Side-chain changes in a minibinder against a STAS/SEC14 domain-containing protein

A protein surface that mixes nonpolar side chains with charged ones poses two problems for a binder, which must cover the former closely while leaving the latter with water or a polar partner. The target here, a STAS/SEC14 domain-containing protein from a Candidatus Thermofonsia Clade 1 bacterium, presents such a surface, mostly on helices.

Target sequence: MPISLDPHVAQKILFQRYVAPVNPEEDMLAAVQAIRDFAQQVQGNFFVISDARQFPVTFDVLVEALDLVRRQLVGVPVRFVVIGTDEMIRLAAEAIAQRQYGGFEAGKVFATDQEAFAYCLAELQKTA

Starting binder, 71 residues: MTEEEMKERAKEFYEEIDKRKPTLEELVELYKEFDLSDKELQILMEEYMGELSKEQIVTIFIAQLDKKANQ

A model of the two together, with the target as the first chain:
């Protein structure tokens, strides 16, 4: 089941990579469970980097993903960033920015691992 | 409903947007009036995203998220 997990407990960053072939429903549920598990290992706010470059991005699936996060991550102090180049991902991120869903803030979208990770480290240093 | 029928409904929604030139608030009301299925909305985005403004796409996205939140 292809979600690859790379937890960075000391840095409070959970890296999740969707790897083809992707089953959106099963893999998104696994991603959410991994976020809940990671929340048990860190204190305070943390980042999830979601690499969606191999995710089969559709409007319907993005709506379901956001609704799933809203329903399943209530009270979890997670902040999201996404790695993806699909314009629909950017528009979904804009929609989240205009609505708070489940207590998380709007994510940033980056094209590369390096950009995403650098952003997360910079943001976490602001609160240190 | 056939894929051809869903494509026609998505086209009709786009054509009403193009014809009426709605404000974003009016677009939300038009979206509710049409009551497109998830598949029809997917077709709308696949076929007409390049013809809609960013603000219109975001507005439709928010309206669909709000609909899901109320189910």

Every effect reported rests on a computed assessment of a predicted interface, so neither structures nor outcomes are measured. Each round mutates the working design, the best binder so far, and mutation positions always refer to the binder.

Round 1 combines F to L at position 61 with L to M at position 65, both in helix 4. Binder F61 lies among target F59, L62, V63, L66, M88, A92 and A95, while binder L65 touches target V63, L66 and Y101. The pair is predicted to bind far worse. No reliable complex emerges, and neither mutation can be blamed individually.

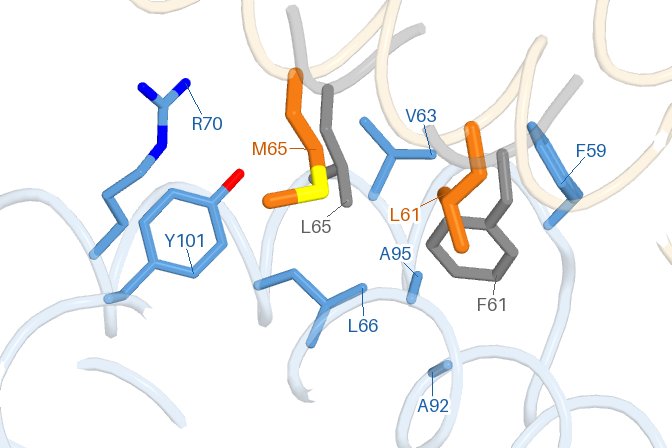
F to L at position 61 and L to M at position 65 near target F59, V63 and Y101, with old side chains gray, new ones orange and target residues blue. The close-ups each come from a single predicted structure, whose polar contacts are dashed; the discussion ignores those that don't recur across predictions.

Round 2 makes Q to F at position 64, where glutamine rests against target F59 and V63. The predicted effect is negative. The binder cannot be placed with confidence, so no contacts explain why a ring fares poorly beside these nonpolar residues.

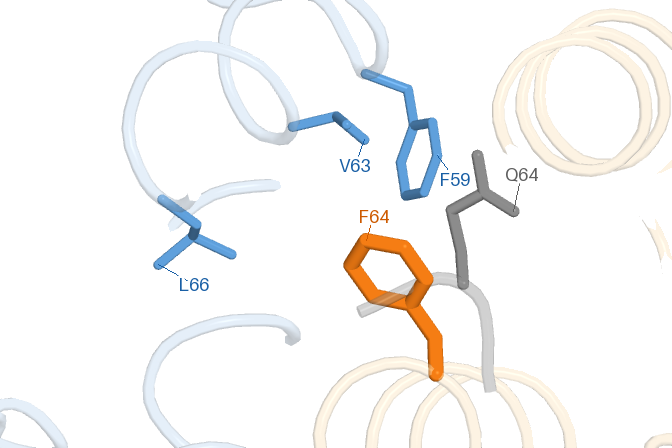
Q to F at position 64, with target F59, V63 and L66.

Round 3 makes M to F at position 49 in helix 3, where methionine touches only target M88. This variant is predicted to bind better and becomes the working design. The ring keeps that contact and reaches target E87 and L91, probably covering more nonpolar surface.

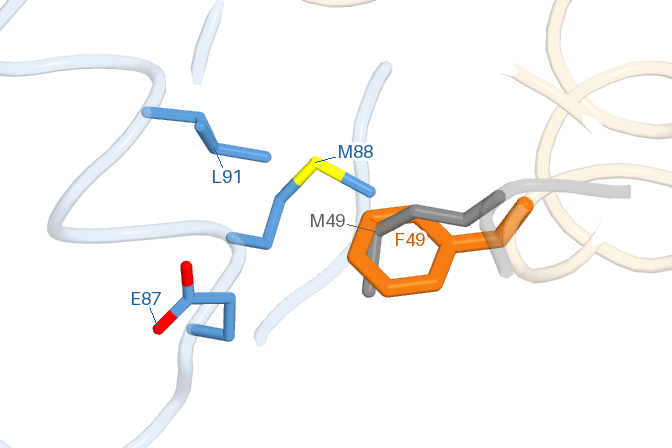
M to F at position 49, with target E87, M88 and L91.

Round 4 pairs L to M at position 41 with F to Y at position 61. The leucine touches target F59, and the phenylalanine fills the nonpolar pocket between target F59 and M88. The predicted effect is strongly negative. Both replacements keep the old contacts, and tyrosine adds a hydrogen bond to the target M88 backbone. Burying its hydroxyl may cost more than that bond returns, although the methionine could also contribute.

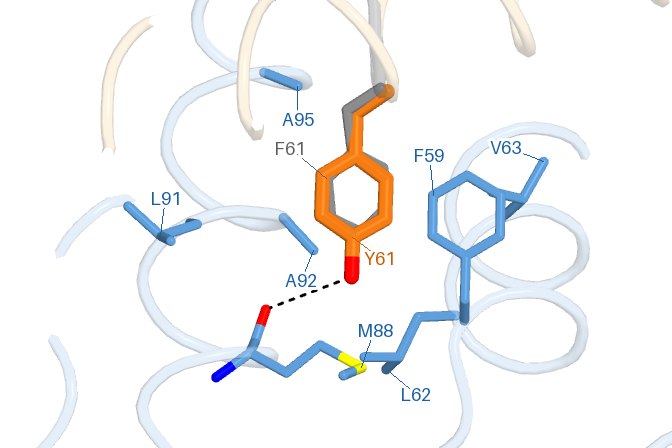
F to Y at position 61, with target F59, M88 and A92.

Round 5 tries F to E at position 61, in the same pocket, and Q to V at position 64, beside target F59 and V63. The design is predicted to bind far worse and has no dependable binding geometry. A carboxylate among nonpolar groups is a plausible cause, but its effect is not isolated.

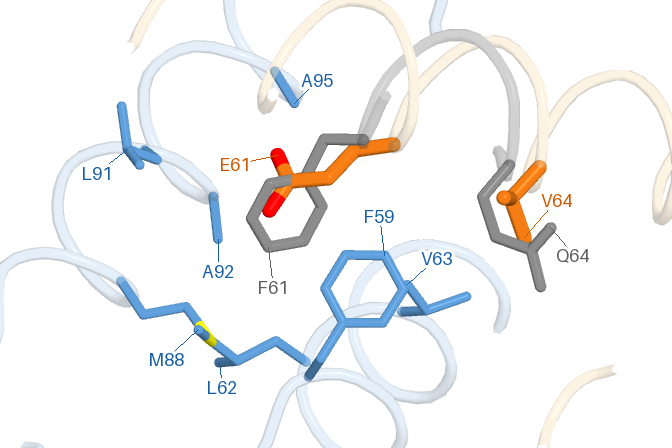
F to E at position 61 and Q to V at position 64, with target F59, V63 and M88.

Round 6 makes Q to N at position 42 in helix 3, where glutamine hydrogen-bonds to the backbone of target F59 and D60. The predicted effect is positive, and the mutation is kept. Asparagine preserves both bonds and adds one to the target D60 side chain, suggesting that the shorter amide fits this spot more closely. Binder D66 also gains a hydrogen bond to target Y101.

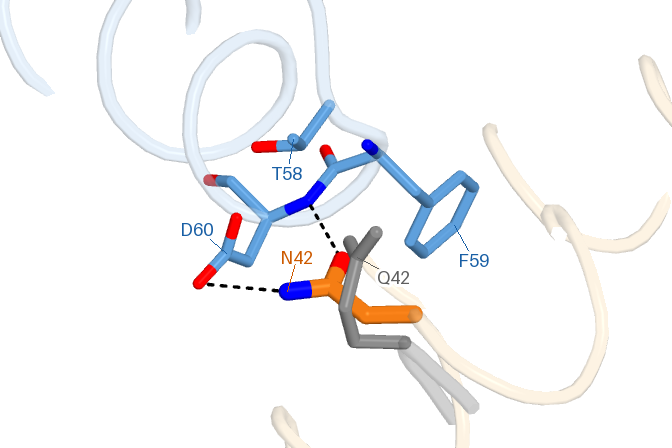
Q to N at position 42, with target T58, F59 and D60.

Round 7 makes I to Q at position 62, whose isoleucine touches target A95, Q98 and R99. Predicted binding is about the same, so isoleucine stays. Glutamine hydrogen-bonds to target Q98 and the A95 backbone, perhaps only replacing bonds otherwise made with water.

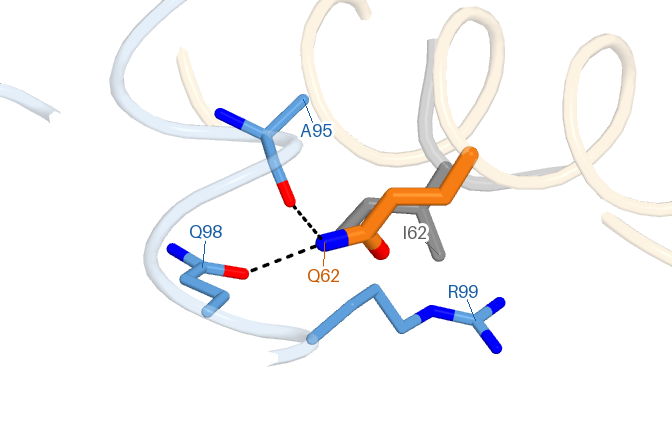
I to Q at position 62, with target A95, Q98 and R99.

Round 8 tests F to Y at position 61 alone, replacing a ring that contacts target F59, L62, V63, M88, L91, A92 and A95. The variant is predicted to bind far worse. Tyrosine loses target L62, V63 and A95, and binder M45 loses target F59 and M88. As the hydroxyl is the only chemical difference, the pocket seems ill suited to its polarity or bulk.

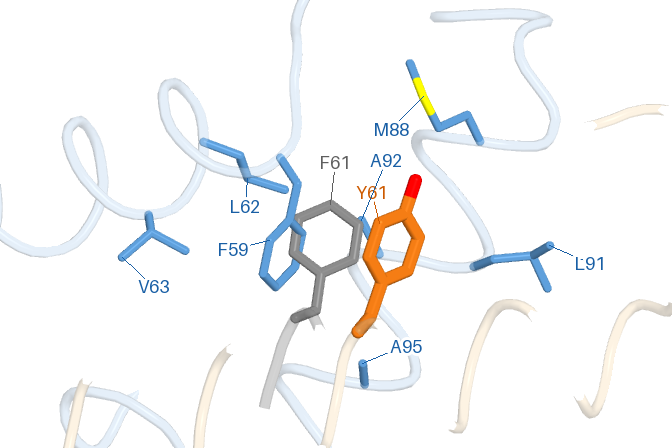
F to Y at position 61, with target F59, L62, V63 and A95.

Round 9 makes A to R at position 69, which touches target R70. The predicted effect is neutral, and alanine is retained. Arginine touches the same residue, while binder D66 loses its salt bridge to target R99 and the binder I62 backbone gains a hydrogen bond to target Y101. These changes may offset each other.

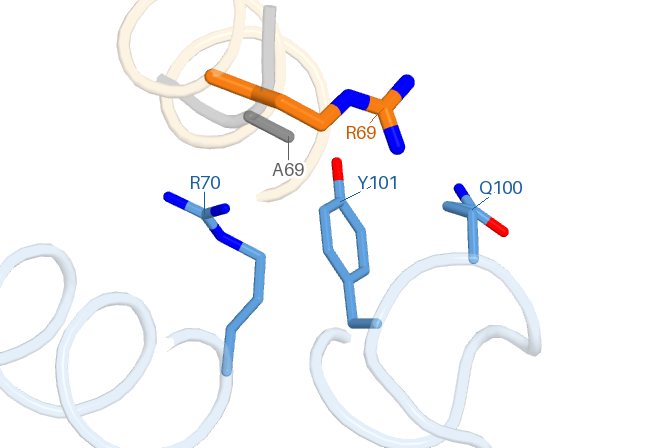
A to R at position 69, with target R70, Q100 and Y101.

Round 10 combines L to G at position 41 with I to Q at position 62. The leucine contacts target F59, and the isoleucine target A95, Q98 and R99. The pair is predicted to bind better, and both mutations are carried forward. Glycine hardly reaches target F59, while glutamine hydrogen-bonds to the target A95 backbone and lies against target Y101. Since glutamine alone is neutral, the gain presumably requires glycine, alone or in combination, though the contacts do not show why.

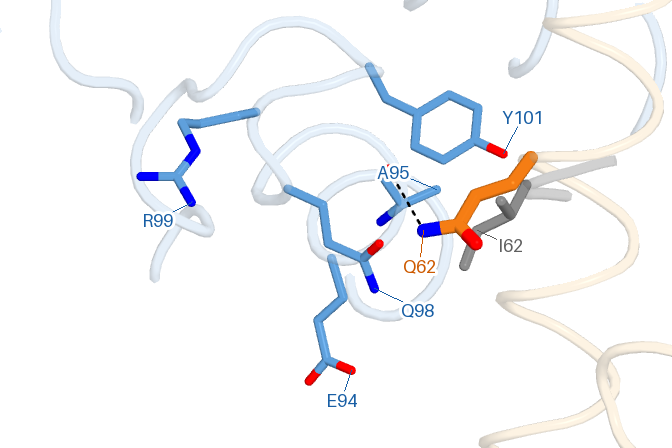
I to Q at position 62, with target A95, R99 and Y101.

Round 11 makes L to E at position 65, where leucine now contacts target L66 and D67. The predicted effect is strongly negative, with no trustworthy arrangement of the complex. Glutamate probably suits neither neighbor, offering charge to a nonpolar side chain and repelling an acidic one.

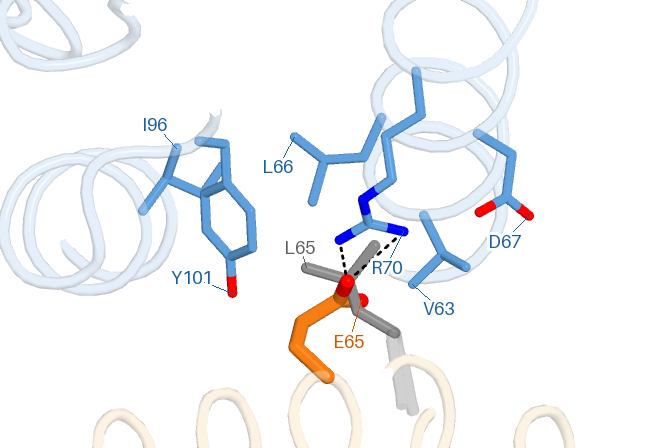
L to E at position 65, with target V63, L66 and D67.

Round 12 introduces I to W at position 60 and A to Y at position 69. The isoleucine touches target F59, and the alanine only grazes target R70. This design is predicted to bind far worse. The two rings rest against those same residues, so the contacts leave the loss unexplained.

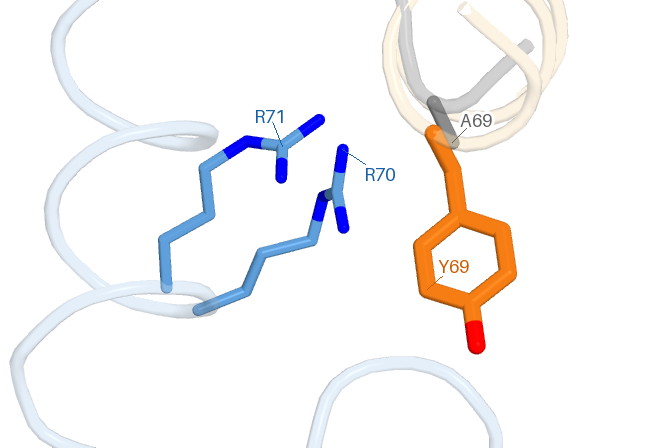
A to Y at position 69, with target R70 and R71.

Round 13 makes D to K at position 38 in helix 3, where aspartate sits against the likewise negative target D60. Predicted binding is essentially unchanged, and aspartate stays. Lysine trades the repulsion for a salt bridge to target E64, but water may screen both interactions.

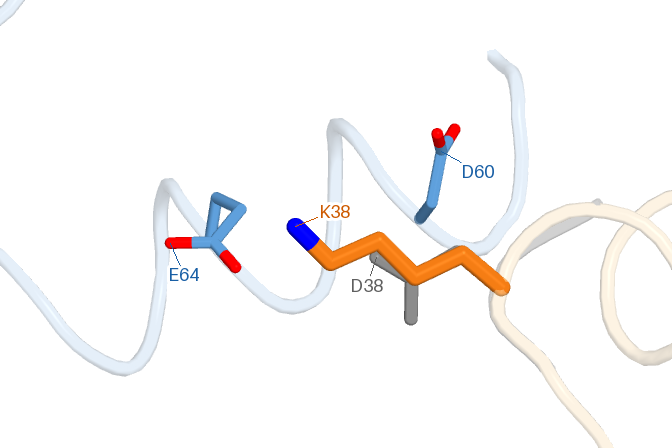
D to K at position 38, with target D60 and E64.

Round 14 pairs F to L at position 61, in the nonpolar pocket, with Q to N at position 62, against target A95 and Y101. The predicted effect is negative. Leucine reaches only target F59, L91 and A95, and asparagine hydrogen-bonds to target Q98 instead of the A95 backbone. An underfilled pocket would also fit round 1, though neither round isolates the leucine.

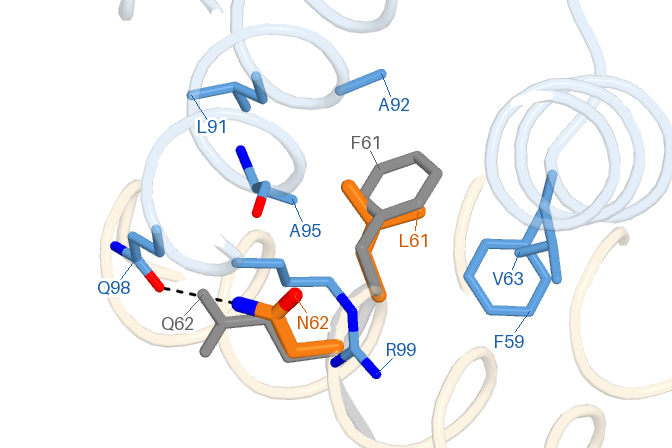
F to L at position 61 and Q to N at position 62, with target F59, L91, A95 and Q98.

Round 15 makes F to M at position 49 and Q to I at position 62, restoring two starting residues. The phenylalanine touches target E87, M88 and L91, and the glutamine target A95 and Y101. The variant is predicted to bind about as well, and the working design stands. Methionine contacts only target M88 and isoleucine only target A95, so the benefit seen in round 3 may depend on the surrounding sequence.

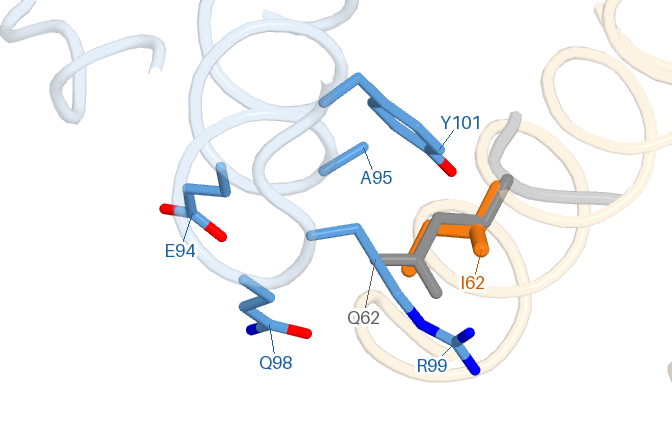
Q to I at position 62, with target A95, Q98 and Y101.

Round 16 makes V to I at position 58, which contacts target L91, E94 and A95. The predicted effect is neutral, and valine remains. Isoleucine meets the same residues, so its extra carbon appears to find nothing new to cover.

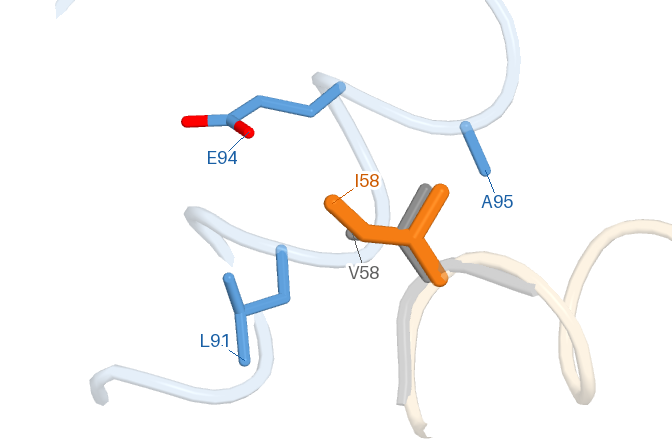
V to I at position 58, with target L91, E94 and A95.

Round 17 makes D to M at position 66, where aspartate hydrogen-bonds to target Y101. Predicted binding holds level, and the mutation is not kept. Methionine has no consistent target contact, suggesting that the hydrogen bond contributes little.

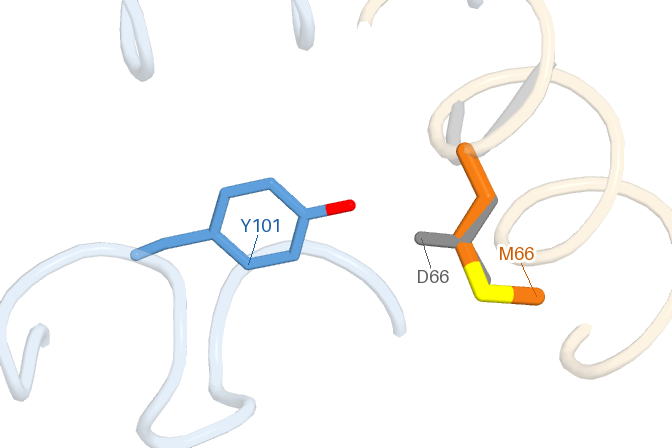
D to M at position 66, with target Y101.

Round 18 makes I to L at position 57, which touches target L91. The design is predicted to bind much as before, and isoleucine stays. Leucine keeps the contact and seems an adequate substitute, although binder M45 and F49 lose touch with target M88, and binder V58 with target L91.

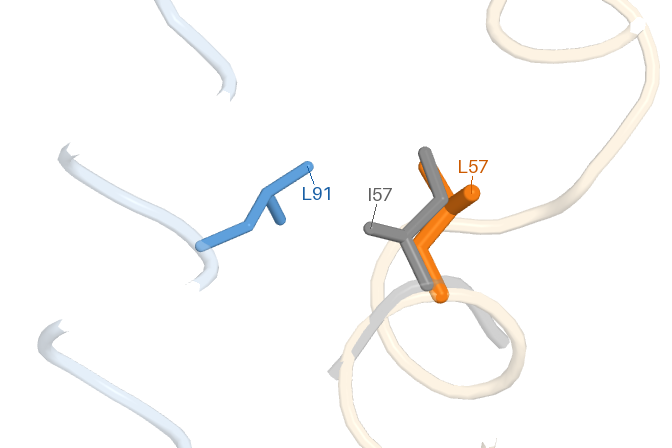
I to L at position 57, with target L91.

The best design overall is that of round 10, which is predicted to bind far better than the start. It carries L to G at position 41, Q to N at position 42, M to F at position 49 and I to Q at position 62.

Final binder: MTEEEMKERAKEFYEEIDKRKPTLEELVELYKEFDLSDKEGNILMEEYFGELSKEQIVTIFQAQLDKKANQ

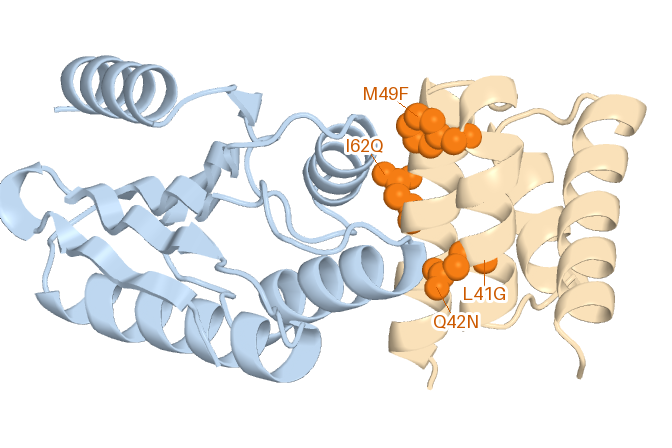
The final complex, with the target pale blue, the binder pale orange and side chains that differ from the start shown as orange spheres.

Against this target, the predictions favor a nonpolar center built on binder F61, which fills the pocket between target F59 and M88, and binder L65, which covers target L66. Nonpolar side chains at binder positions 45, 49, 57 and 58 extend the cover over target M88 and L91, with some latitude at the latter three. At position 42 the predictions favor a short amide that bonds to target D60 and the adjacent backbone, and glycine at position 41 is favored in the combinations tried. Positions 38, 62 and 66 are permissive, and an added salt bridge or hydrogen bond is not by itself a predicted gain. The clearest things to avoid are tyrosine at position 61, glutamate at position 65 and phenylalanine at position 64. Leucine or glutamate at position 61, and large rings at positions 60 and 69 together, are also disfavored, though only on the evidence of paired mutations.